# Fitting a helical minibinder to an Fe-S cluster protein

How does a binder cover a surface that mixes nonpolar side chains with exposed backbone and positive charges? Burying hydrocarbon is generally favourable, but polar groups that lose their water need new partners. Here that surface belongs to an Fe-S cluster protein from an unclassified Novosphingobium, and the binder has 71 residues. All structures and binding effects are computed rather than measured, and may be mistaken.

Target sequence: MLAAAMELTKYPWNEAYGLKGTARSRSCGSAIEICLSLDVDGNVSAIGLKPHACAVGQAAASIFAQGVVGLNRDQLRNARQSLATWLADGGFTPDWPGMALLEPAQKYPARHSAILLAWDAALDALSK

Starting binder: SPSPEDAAWMRRLLVIVGAMFIGRTEARGERVTRELAREHFEDLKRMNPEWAEVIEEFYQEFLGVVDELNQ

Each candidate makes one or more replacements in the working design, the best binder so far, and is compared with it.

## Helix 1 and the loop after helix 2

Problem. Binder V15, in helix 1, has no steady target contact. How would you evaluate V15Y: better binder, worse binder, or equivalent?

Solution. Equivalent, by prediction. Tyrosine reaches target L2, but the added contact brings no clear benefit, so V15 stays.

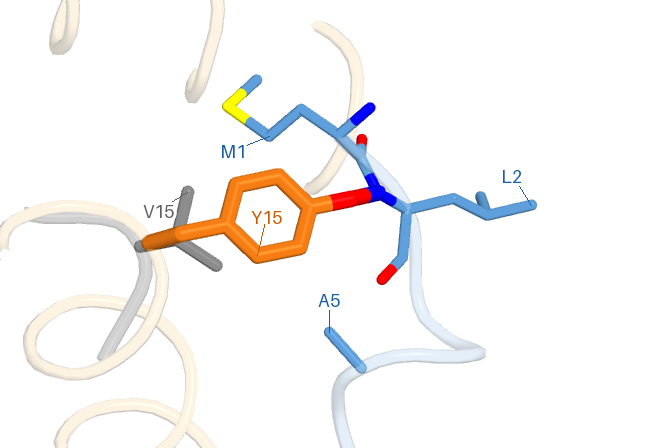
V15Y beside target M1, L2 and A5, with the old side chain gray, the new one orange and target residues blue. In every panel, a dashed line is a polar contact in that particular model; the description keeps to bonds found in a majority of the models.

Problem. Binder W9, in helix 1, lies against target V56, P104, A105 and Y108 and hydrogen-bonds to the backbone of target L101. Is W9L favourable or unfavourable for binding?

Solution. Strongly unfavourable in the model, so W9 stays. The candidate cannot be placed reliably on the target. Leucine probably suffers from lacking both the broad indole ring and its hydrogen-bond donor.

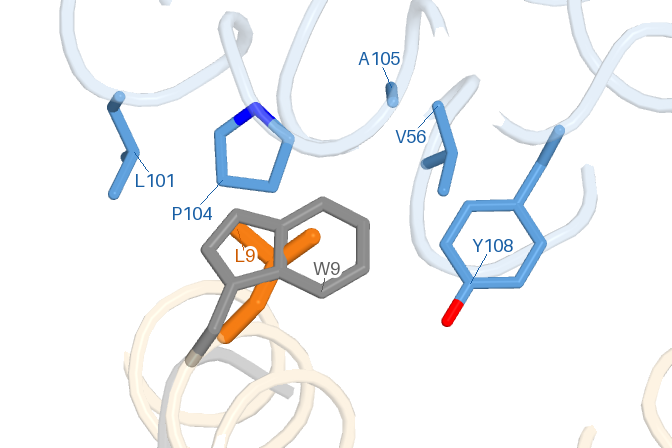
W9L laid onto the earlier design's pose, with target V56, L101, P104, A105 and Y108.

Problem. Would W9M, replacing the same ring and its bond to target L101, strengthen the binder's grip?

Solution. No, the predicted grip is far weaker, and W9 is kept. Methionine retains only target P104 and A105, and new contacts elsewhere do not compensate. Both results suggest that hydrophobicity alone cannot stand in for tryptophan.

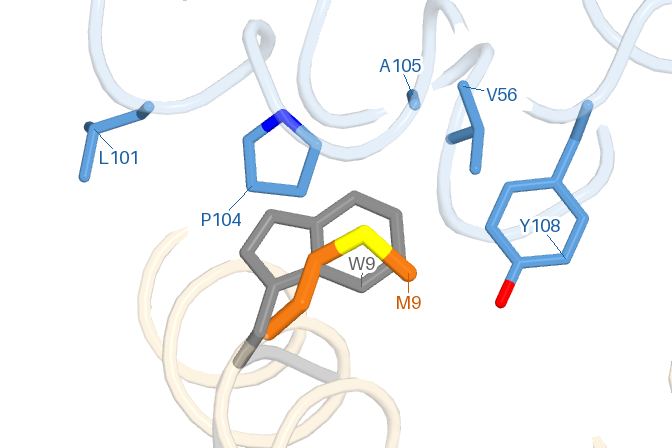
W9M among target V56, L101, P104, A105 and Y108.

Problem. Binder V17, in helix 1, meets target A55 and Q58, while the binder's loop residue P49 grazes target R111. Does V17L/P49Y compromise binding relative to the working design?

Solution. Yes, predicted binding suffers greatly, and neither replacement is kept. Leucine adds target A59 as binder I16 loses it, and tyrosine finds no steady partner. Crowding in the helix or loss of the loop's rigid proline could be responsible.

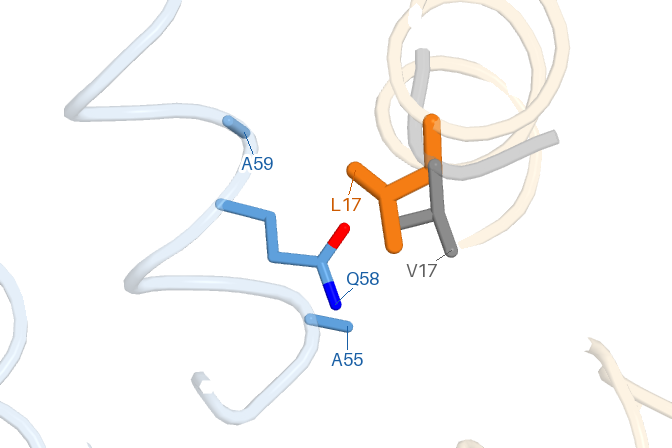
V17L beside target A55, Q58 and A59.

Problem. Binder M20, in helix 1, rests against target L49, P51 and S62. Is binding worse or better with M20P?

Solution. Far worse, as modelled, so M20 stays. Proline only brushes target T9, Y11 and S62. Binder I16 gains target S62 and I63, while binder V17 loses target A55. Proline lacks methionine's reach and a backbone NH, so it probably both vacates the patch and distorts the helix.

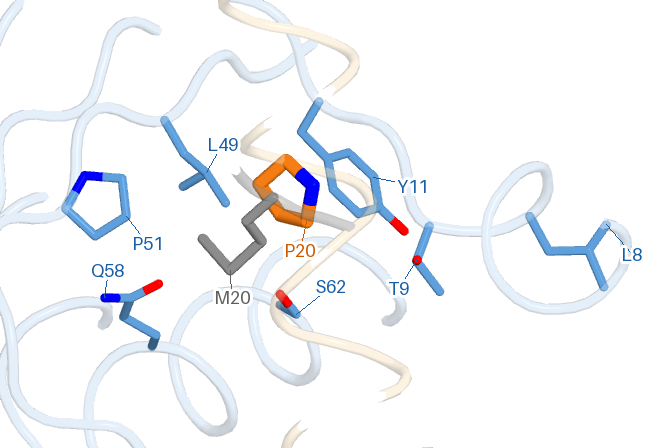
M20P with target L8, T9, Y11, L49, P51, Q58 and S62.

## The target's strand and binder helices 1 and 3

Problem. Binder R24, in helix 1, leans on P51 in a target strand. Does R24Q give a better, worse or equivalent binder?

Solution. A better binder is predicted, and it becomes the working design. Glutamine contacts target K50 and hydrogen-bonds to the backbone of target L49. Its neutral amide plausibly suits the strand while removing a positive charge near that lysine.

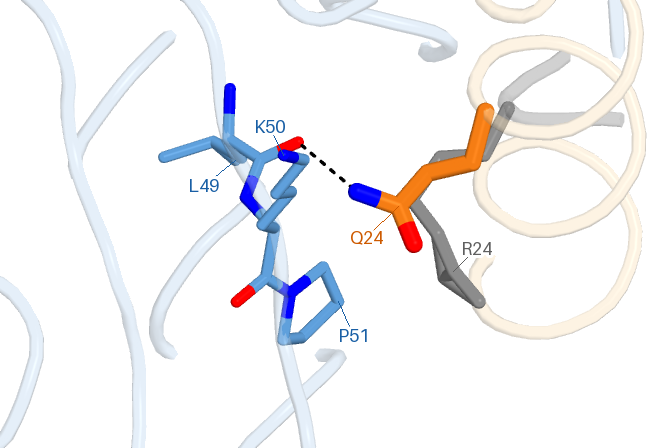
R24Q beside target L49, K50 and P51.

Problem. Binder E61, in helix 3, has only glancing contact with target L2. Is E61D favourable or unfavourable?

Solution. Neither; it looks neutral in the model, and E61 stays. Aspartate keeps both the charge and the marginal contact, which may be why shortening matters little.

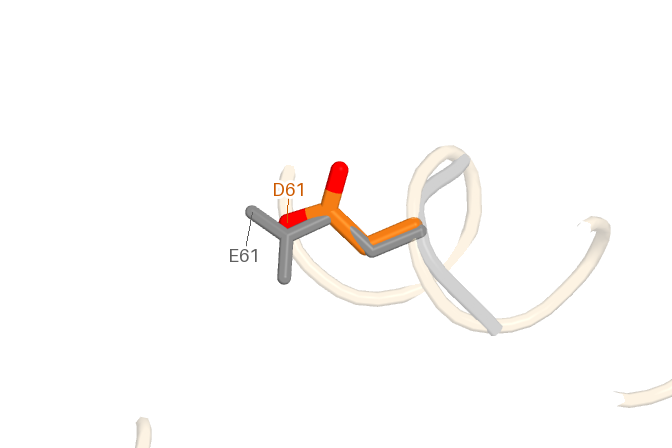
E61D, with no target residue close enough to draw.

Problem. Binder D6, in helix 1, forms a salt bridge with target K107 and a hydrogen bond with target Y108. Binder Q24 bonds to the target's L49 backbone and touches its K50. Would D6S/Q24I strengthen the grip?

Solution. No, the computed grip weakens greatly, and the pair is dropped. Serine keeps the bond to target Y108 but loses the salt bridge. Isoleucine meets target P51, but its side chain cannot hydrogen-bond. Either polar loss could matter, and this candidate does not separate them.

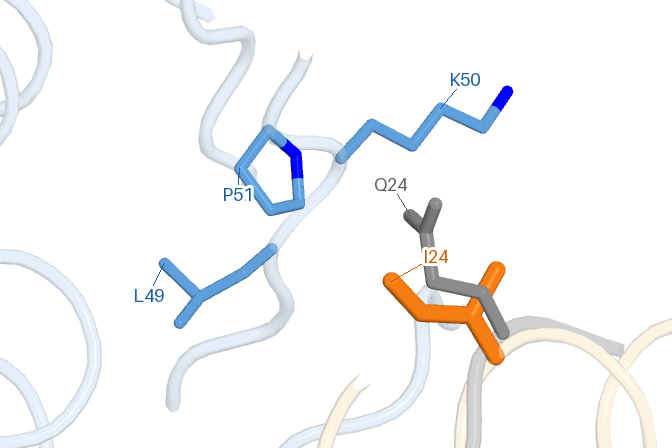
Q24I beside target L49, K50 and P51.

Problem. Binder M10, in helix 1, just grazes target A55. Does M10I compromise binding?

Solution. No, it is a predicted improvement and joins the working design. Isoleucine has no steady target contact, so its own contacts offer no explanation. Binder L44 gains target C54 and binder W51 gains target V56, suggesting an indirect effect on how the binder sits.

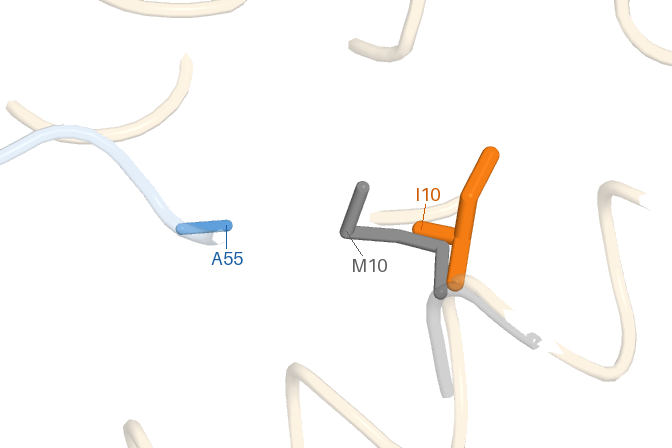
M10I near target A55.

Problem. Binder E68, in helix 3, makes no lasting target contact. Is binding worse or better with E68A?

Solution. Neither; predicted binding is about unchanged, and E68 stays. Alanine also finds no partner, consistent with a position outside the interface, although binder Q24 loses contact with target P51.

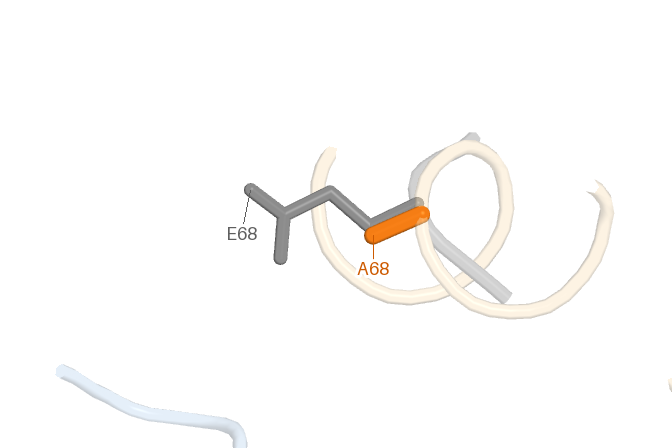
E68A, with no target residue near enough to show.

## The target's cysteine loop and the helix 1 face

Problem. Binder M47, in helix 2, covers target A53 and C54, and its backbone hydrogen-bonds to target R111. How would you evaluate M47K: better, worse or equivalent?

Solution. A worse binder, by prediction, so it is not adopted. Lysine only skims target H52, A53 and C54, and the backbone bond disappears. Looser contact with the loop may explain the cost in this setting, even though binder W51 gains target R111.

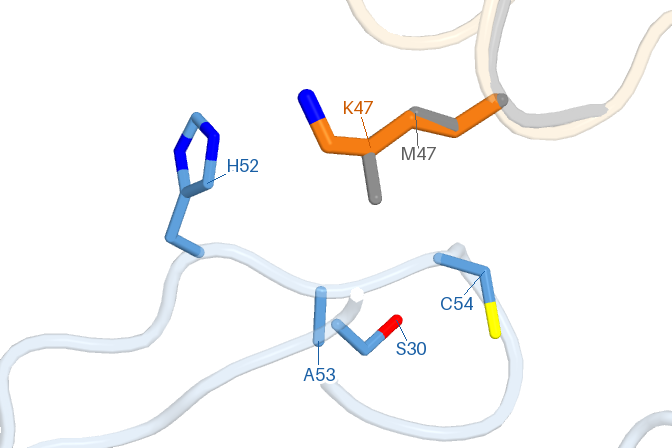
M47K beside target S30, H52, A53 and C54.

Problem. Binder R12, in helix 1, lies against target L101. Is R12F favourable or unfavourable?

Solution. Unfavourable in the model, so R12 stays. Phenylalanine meets the same leucine, while binder W51 gains target R111 and binder Q24 loses target P51. The contacts give no clear explanation, though arginine may better suit a partly exposed position.

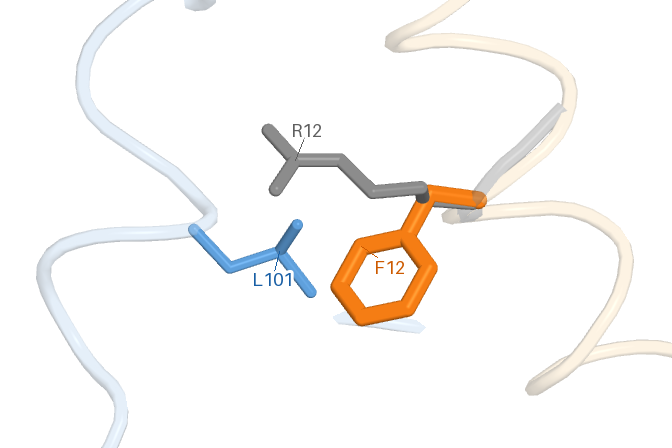
R12F beside target L101.

Problem. Binder M47 contacts target A53, C54 and R111, and binder N48, in the adjoining loop, brushes target C54, A55 and R111. Would M47K/N48T strengthen the grip?

Solution. Yes, predicted binding strengthens, and both replacements enter the working design. Lysine now settles against target A53 and C54, while threonine lightly touches target C54 and R111. Some contacts disappear, including binder E50's salt bridge to target R111. Since M47K alone is worse, N48T appears to make the difference, perhaps by reshaping the loop.

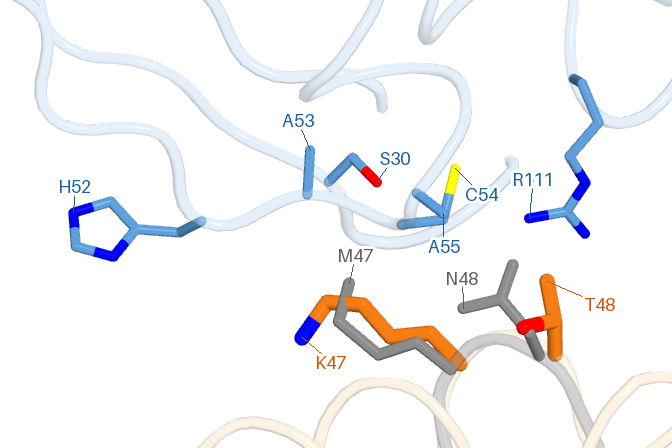
M47K/N48T with target S30, H52, A53, C54, A55 and R111.

Problem. In helix 1, binder A19 fits against target M6 and T9, and binder Q24 now bonds to the backbones of target Y11 and L49. Does A19V/Q24M compromise binding?

Solution. Yes, modelled binding is worse, and neither is kept. Valine only grazes target A5, M6, T9 and K10, while methionine trades the hydrogen bonds for contact with target P51. Added bulk at 19, the missing amide at 24, or both may be responsible.

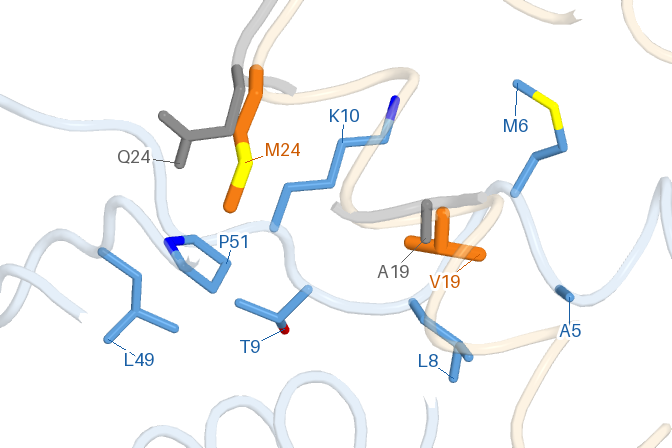
A19V/Q24M with target A5, M6, L8, T9, K10, L49 and P51.

Problem. Binder T48 lightly touches target C54 and R111. Is binding worse or better with T48W?

Solution. Neither; the prediction is about the same, and T48 stays. Tryptophan reaches target V56, Y108 and R111, but binder L44 loses target C54 and binder W51 loses target V56. The gains and losses may cancel.

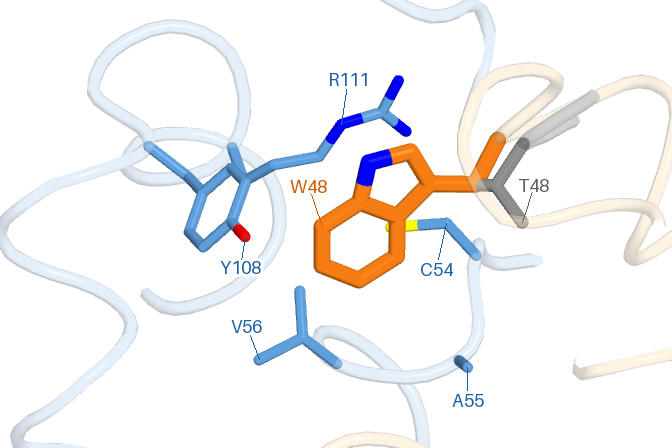
T48W among target C54, A55, V56, Y108 and R111.

Problem. Binder K47 rests on target A53 and C54. Does K47M give a better, worse or equivalent binder?

Solution. Equivalent, as computed, so K47 stays. Methionine covers the same two residues. With binder T48 present, either long side chain seems adequate, which supports crediting N48T for the earlier gain.

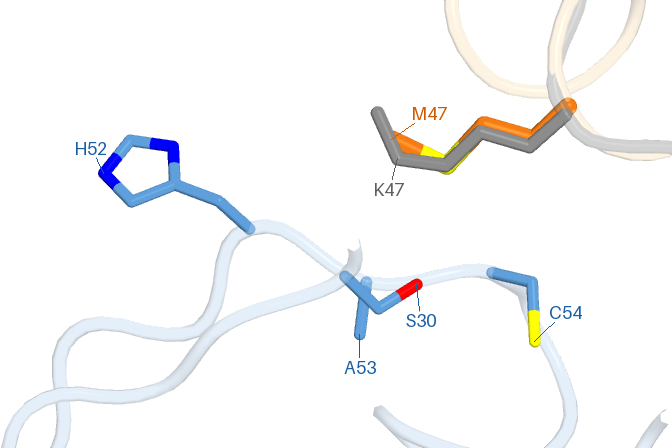
K47M beside target S30, H52, A53 and C54.

## The whole interface

The best design carries M10I/R24Q/M47K/N48T. It is predicted to bind far better than the start, with a confidently modelled interface.

Final binder: SPSPEDAAWIRRLLVIVGAMFIGQTEARGERVTRELAREHFEDLKRKTPEWAEVIEEFYQEFLGVVDELNQ

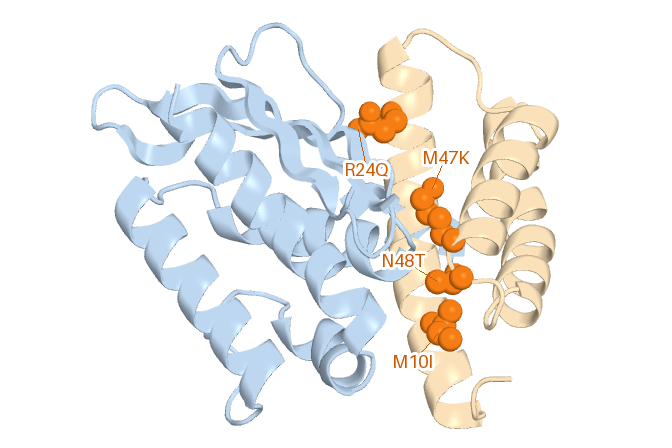
The whole final complex, with the target pale blue, the binder pale orange and side chains that differ from the start as orange spheres.

The predictions favour a binder whose helix 1 carries tryptophan at 9, against target P104, A105 and Y108, and a long nonpolar side chain such as methionine at 20. They favour glutamine at 24 for bonding to target backbone, and arginine over phenylalanine at 12. Aspartate at 6, valine at 17 and alanine at 19 are sensible to keep, although the evidence comes only from paired replacements.

The models also prefer isoleucine at binder position 10 and threonine over asparagine at 48, apparently for indirect reasons. With that threonine, either lysine or methionine at 47 can cover target A53 and C54. They argue against proline at 20 and smaller aliphatic side chains at 9, and show no clear reward for large aromatic rings at 15 or 48.